# Side-chain changes in a minibinder against a gamma-glutamylcyclotransferase family protein

Target sequence: MSHDRPRLAQAPQRLFVYGSLTFPGVLAVLLGRVPQLTPGAATGWRAAALRDRLFPGLVPAAGGGSPQVVKGQVVAGLSAAEWAILDDFEGPLYDLRRLRLDDGTTAHAYVCTADTLVLDTDWDRAAFAAGHLSSYLSMCSGWLARSTVPGA

Starting binder sequence: SIPEEFEKKLKELKSKGDVKGIIKLILEMFRYARKRGGEEAYKLADEVAKAYVDYEKLFEEYIEEEAEEQ

The target is a gamma-glutamylcyclotransferase family protein from Actinomycetes, and the binder is a 70-residue helical miniprotein. The site combines a largely nonpolar target stretch, F23 to V34, with a helical surface running from R125 to A145. Binder helix 2 lies against target A28 to G32, while helix 3 follows the helical surface and reaches target F23 and P24. All structures and binding effects described here are predicted by computation, and none is measured experimentally.

Each candidate is made from the baseline, the best design so far, and compared with it.

## 1. I63→V

Binder I63, in helix 3, rests against target P24 and V34. Shortening it to valine sharply decreases predicted affinity. Valine keeps both partners and also meets target L37, so the contacts alone do not explain the loss.

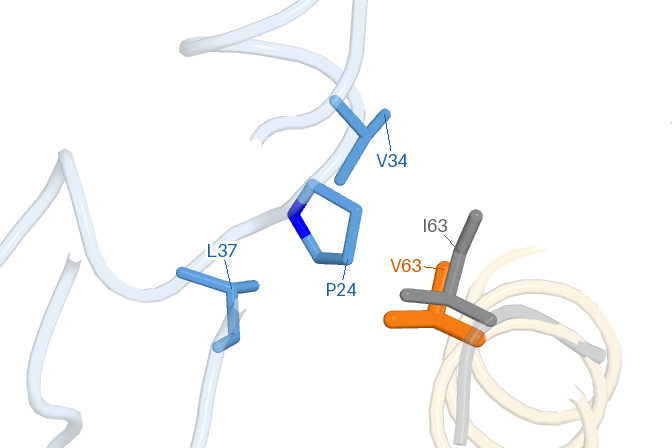
I63→V, with the old side chain in gray, the new one in orange, and target P24, V34 and L37 in blue. The close-ups each come from a single predicted structure, whose polar contacts are dashed; the discussion ignores those that don't recur across predictions.

## 2. L27→A and G38→F

Binder L27 in helix 2 grazes target V34, and loop residue G38 grazes target A145. With both changed, predicted binding is much weaker. No reliable bound arrangement emerges. Alanine may remove support within the binder, or phenylalanine may strain the loop, but the two effects cannot be separated.

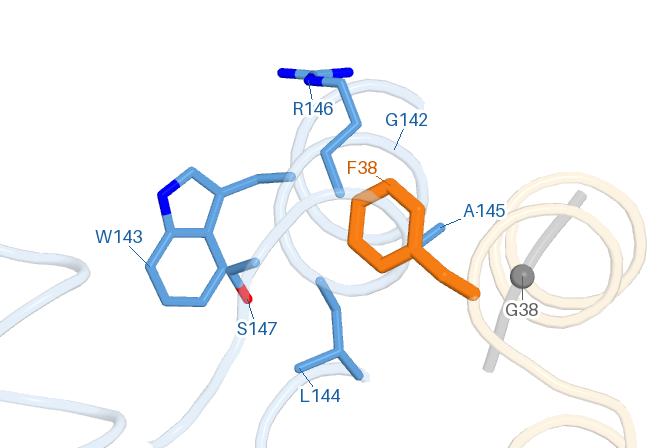
G38→F, overlaid on the baseline pose, near target G142 to S147.

## 3. F30→G and K50→D

Binder F30 in helix 2 covers target A28 and V29, whereas K50 in helix 3 has no lasting target partner. This pair of changes is expected to hurt greatly. The binder can no longer be placed with confidence. Glycine removes a nonpolar ring and tends to destabilize helices, making it the likelier cause, although aspartate may contribute.

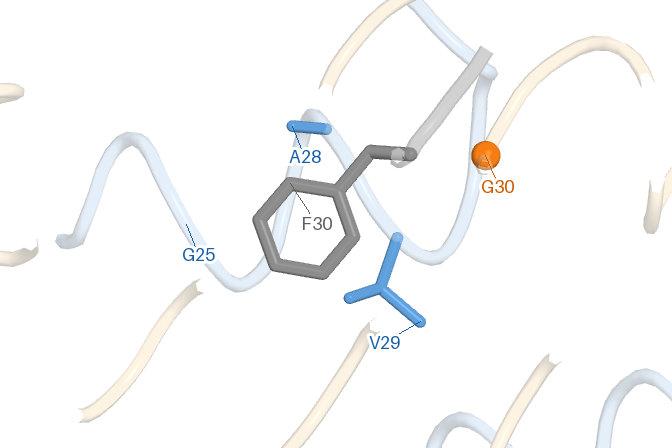
F30→G beside target G25, A28 and V29.

## 4. R34→M

Binder R34, in helix 2, donates a hydrogen bond to the backbone of target L30 and lies against target L31, G32 and L144. Methionine causes a large decrease in predicted affinity, leaving the binding mode unresolved. A flexible nonpolar chain apparently offers too little to make up for the lost hydrogen bond.

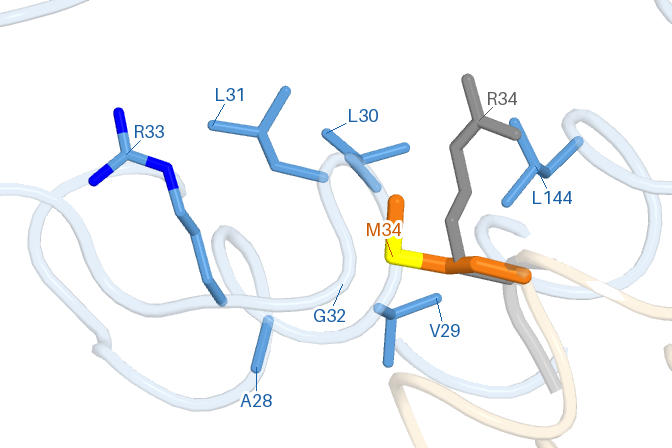
R34→M, overlaid on the baseline pose, near target L30, L31, G32 and L144.

## 5. A45→D

Binder A45, in helix 3, makes marginal contact with target S141. Predicted binding is weaker with aspartate. The new side chain finds no stable partner, so it may add the costs of a charge near the interface and a poorer helix former without any return.

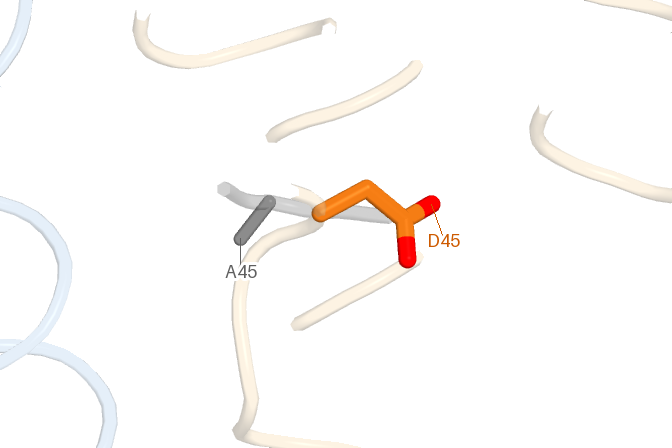
A45→D, with the old binder overlaid on the new pose and no target residue near enough to draw.

## 6. G38→L

Binder G38, the loop residue that skims target A145, now changes alone. Predicted affinity falls steeply, and the model finds no dependable pose. Together with candidate 2, this suggests that the loop needs glycine's small size or its access to unusual backbone angles.

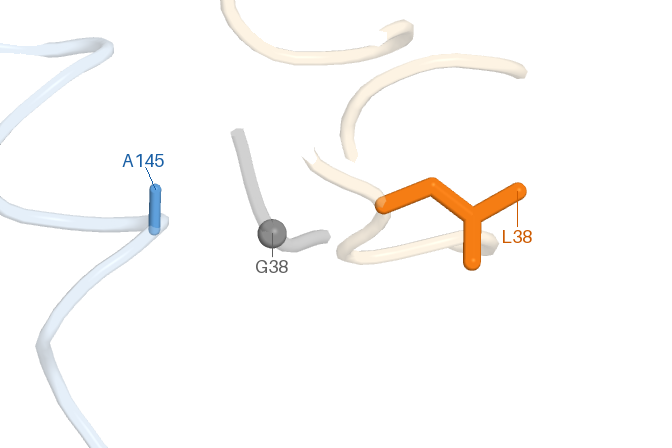
G38→L, overlaid on the baseline pose, beside target A145.

## 7. R34→Q and K50→L

This candidate replaces binder R34, which bonds to the target L30 backbone and touches L31, G32 and L144, along with binder K50, which has no regular contact. Predicted binding is far weaker, and the binder's placement is uncertain. Glutamine may be too short to reproduce arginine's interactions, though an effect of leucine cannot be excluded.

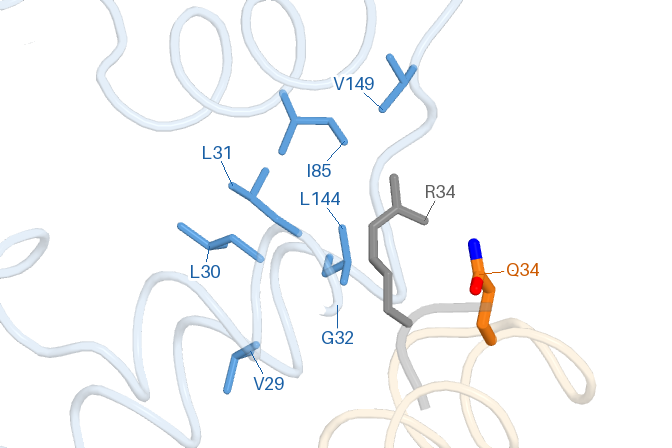
R34→Q, overlaid on the baseline pose, near target L30, L31, I85 and L144.

## 8. R31→E

Binder R31, in helix 2, only brushes target G32, and glutamate reverses its charge. Predicted affinity increases, and the candidate becomes the baseline.

E31 has the same faint contact. Elsewhere, binder Y42 moves off target S141 and G142 and onto L144. A better charge balance, perhaps with the nearby basic residues of helix 2, is plausible, but no new contact at position 31 accounts for the gain.

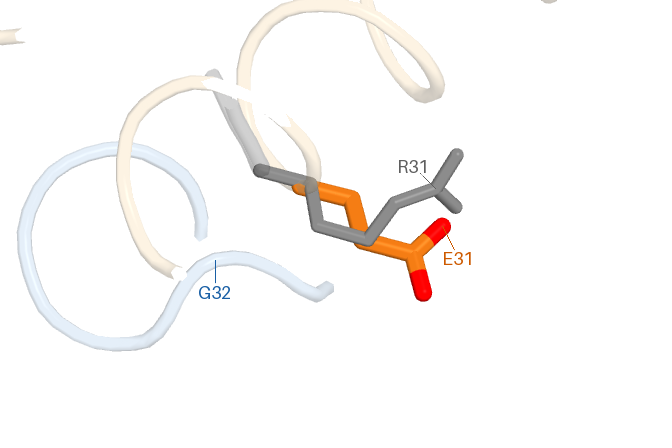
R31→E beside target G32.

## 9. E56→P

Binder E56, in helix 3, leans on target F23. Proline here is expected to hurt severely. That contact disappears and the binder shifts: its F30 gains target G32 and L144, and its V48 gains target A28, while its R34 leaves target G32. The hydrogen bonds from binder D46 to target S138 and binder Y52 to target G25 also break. Proline probably distorts the helix that aligns these groups.

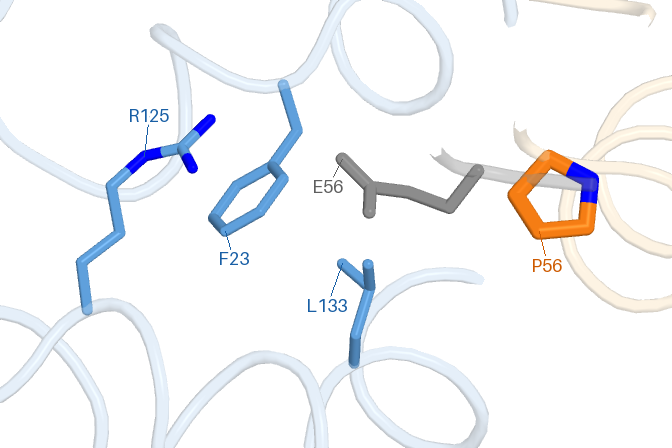
E56→P near target F23, R125 and L133.

## 10. Y52→W and E56→K

In helix 3, binder Y52 fits against target G25 and L137 and hydrogen-bonds to the G25 backbone, while binder E56 meets target F23. Changing both greatly weakens predicted binding, with no credible pose remaining. Tryptophan lacks tyrosine's hydroxyl, and lysine brings positive charge toward target R125. Either could be responsible.

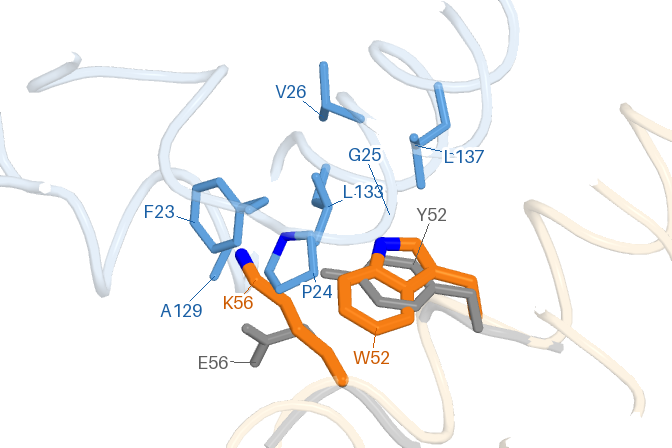
Y52→W and E56→K, overlaid on the baseline pose, near target F23, G25, L133 and L137.

## 11. Y52→M

Methionine alone replaces binder Y52, the partner of target G25 and L137. The result is a large drop in predicted affinity and an undefined binding mode. Methionine supplies neither the flat ring nor the hydroxyl, suggesting that nonpolar bulk is insufficient here.

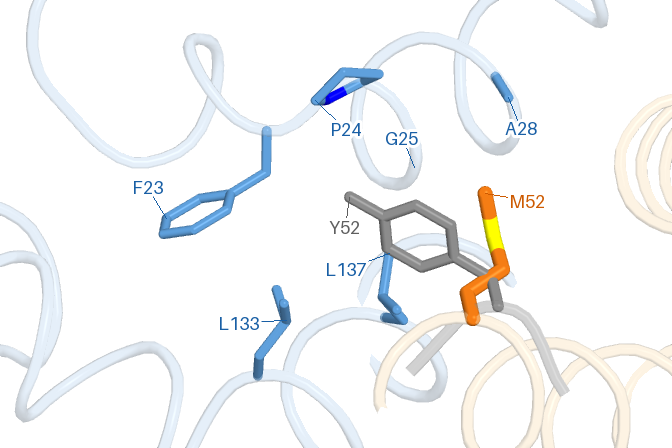
Y52→M near target P24, G25, A28 and L137.

## 12. R34→F and Y42→R

Binder R34 bonds to the target L30 backbone and contacts L31, G32 and L144. Binder Y42, in helix 3, sits on target L144 and A145. Predicted binding is stronger with the two changes, and both join E31 in the baseline.

F34 gives up the hydrogen bond but nestles among target L30, L31, G32, I85 and L144, a nonpolar patch that should suit an aromatic ring. R42 lies along target S141, G142 and A145, and binder D46 gains a hydrogen bond to target S141. This candidate alone cannot assign the benefit to either change.

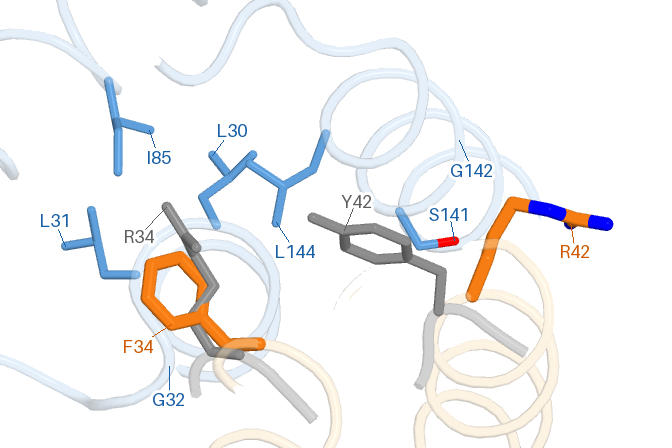
R34→F and Y42→R near target L30, L31, I85, S141, G142 and L144.

## 13. E31→L and E60→L

Binder E31 lightly touches target G32, while binder E60, in helix 3, contacts target P24 and forms a salt bridge with R125. Predicted affinity decreases sharply with leucine at both positions, and no reliable complex is obtained. Loss of the salt bridge is a likely contributor, but the helpful glutamate from candidate 8 is also gone.

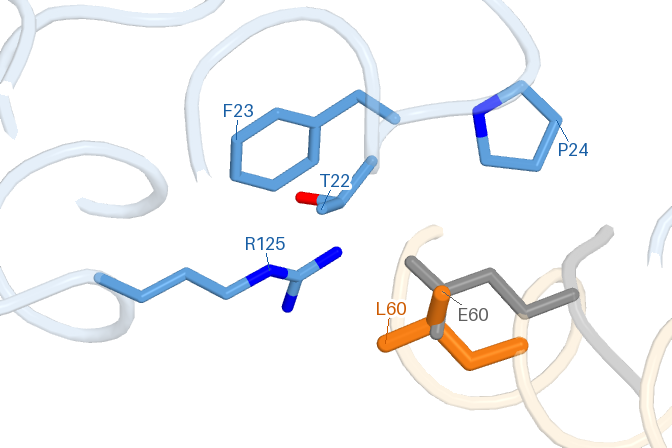
E60→L near target T22, F23, P24 and R125.

## 14. Y52→E

Glutamate takes the place of binder Y52, which spans target G25 and L137. The change is expected to hurt greatly, and the binder has no convincing placement. A charged carboxylate cannot donate a hydrogen bond as the hydroxyl can, and it is probably costly to bury on this surface.

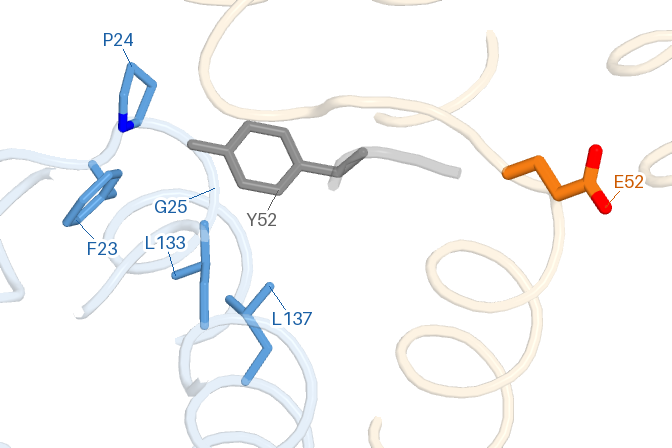
Y52→E, overlaid on the baseline pose, near target G25, L133 and L137.

## 15. F34→R

Binder F34, seated among target L30, L31, G32, I85 and L144, reverts to arginine. Predicted affinity is essentially unchanged, and the baseline keeps F34.

Arginine recovers its bond to the target L30 backbone but no longer reaches I85, suggesting that a polar anchor and broader ring packing are comparable options. The tie also hints that Y42→R supplies the gain in candidate 12. However, binder R42 loses its packing against target S141, G142 and A145 here, so those contacts do not explain such a benefit.

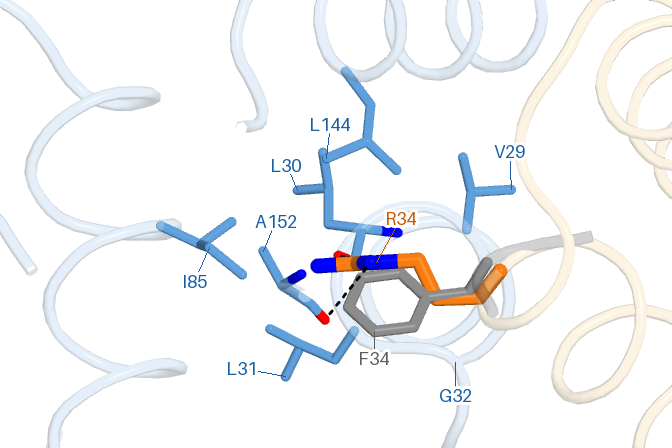
F34→R near target L30, L31, G32, I85 and L144.

## 16. E56→S

Binder E56, which rests on target F23, is shortened to serine. Predicted binding weakens, though less than with proline. Serine makes no persistent target contact, probably because it cannot reach the F23 ring.

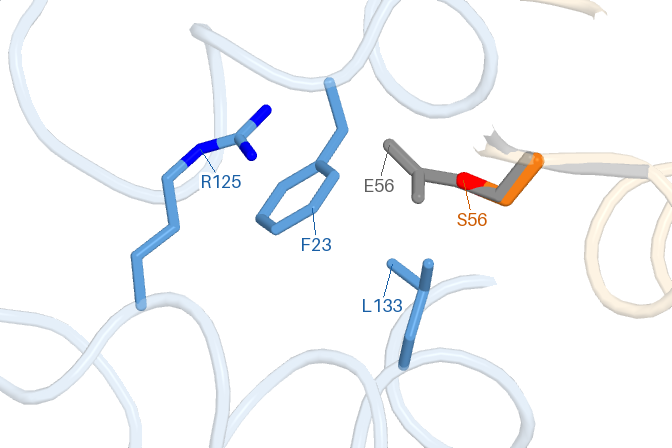
E56→S near target F23, R125 and L133.

## 17. Y52→W

Tryptophan again replaces binder Y52 at target G25 and L137, this time with binder E56 intact. Predicted affinity is far lower. W52 still touches G25 but loses both the hydrogen bond and L137.

Nearby contacts rearrange. Binder E56 bonds to the target G25 backbone and takes over target L133 from binder V53, while binder F59 replaces I63 against target V34. The larger ring seems unable to match tyrosine's fit, and these adjustments apparently do not compensate.

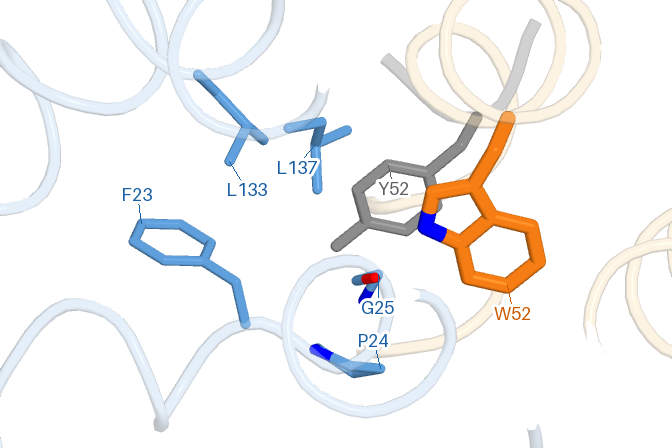
Y52→W near target F23, P24, G25, L133 and L137.

## 18. F34→L and V53→I

Binder F34 occupies the patch around target L31, I85 and L144, and binder V53, in helix 3, meets target L133 and S134. Leucine and isoleucine keep both positions nonpolar. Predicted binding is much weaker, with no trustworthy pose. Leucine may underfill its patch, or isoleucine may crowd the target helix.

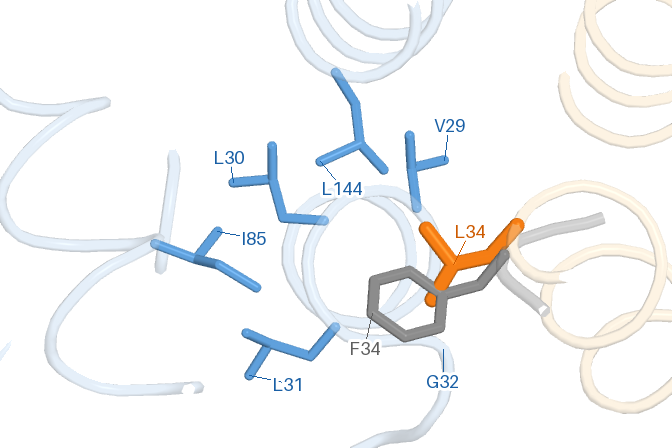
F34→L near target L30, L31, I85 and L144.

## 19. F30→G and F34→M

These changes remove two rings from binder helix 2: F30 from target A28 and V29, and F34 from the patch around target L31 and I85. Predicted affinity drops substantially, and the bound arrangement is unresolved. The large loss agrees with candidates 3 and 4 and probably reflects reduced packing, although neither change is isolated here.

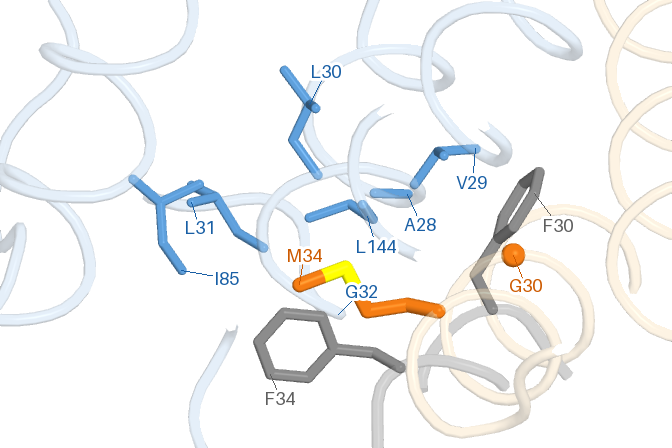
F34→M and F30→G near target A28, V29, L31, I85 and L144.

## The best design

Candidate 12 is the best overall. It carries R31→E, R34→F and Y42→R, has a confidently modelled interface, and is predicted to bind much more strongly than the starting design.

Final binder sequence: SIPEEFEKKLKELKSKGDVKGIIKLILEMFEYAFKRGGEEARKLADEVAKAYVDYEKLFEEYIEEEAEEQ

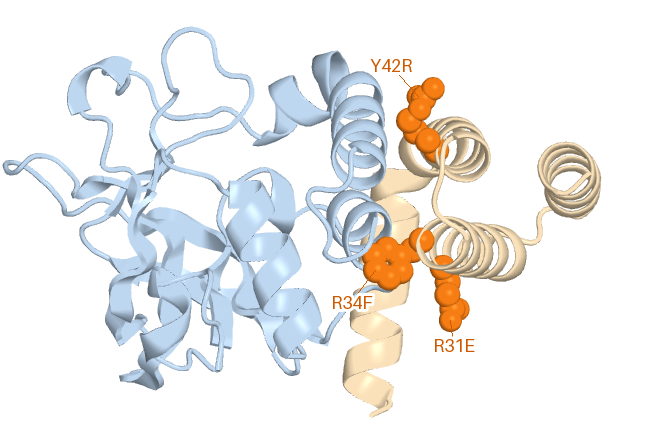
The final complex, with the target in pale blue, the binder in pale orange, and side chains that differ from the start as orange spheres.

## What this target wants from a binder

At the center of the interface, the predictions favor tyrosine at binder position 52, whose ring meets target G25 and L137 and whose hydroxyl can bond to the G25 backbone. Tryptophan, methionine and glutamate are each expected to hurt greatly.

On helix 2, position 34 favors either phenylalanine, which covers the patch around target L31, I85 and L144, or arginine, which bonds to the target backbone. Methionine is a poor substitute. The evidence against leucine and glutamine there, and for keeping binder F30 over target A28 and V29, comes only from paired changes. Glutamate is preferred to arginine at position 31.

Along helix 3, the favored design places R42 and D46 near target S141, and the small nonpolar A49 and V53 against target L137 and L133. Farther along, the predictions favor the reach of E56 toward target F23, isoleucine over valine at position 63, and probably an acidic residue at 60 opposite target R125. They argue against proline at binder position 56, aspartate at 45, and bulky replacements for the loop glycine at 38.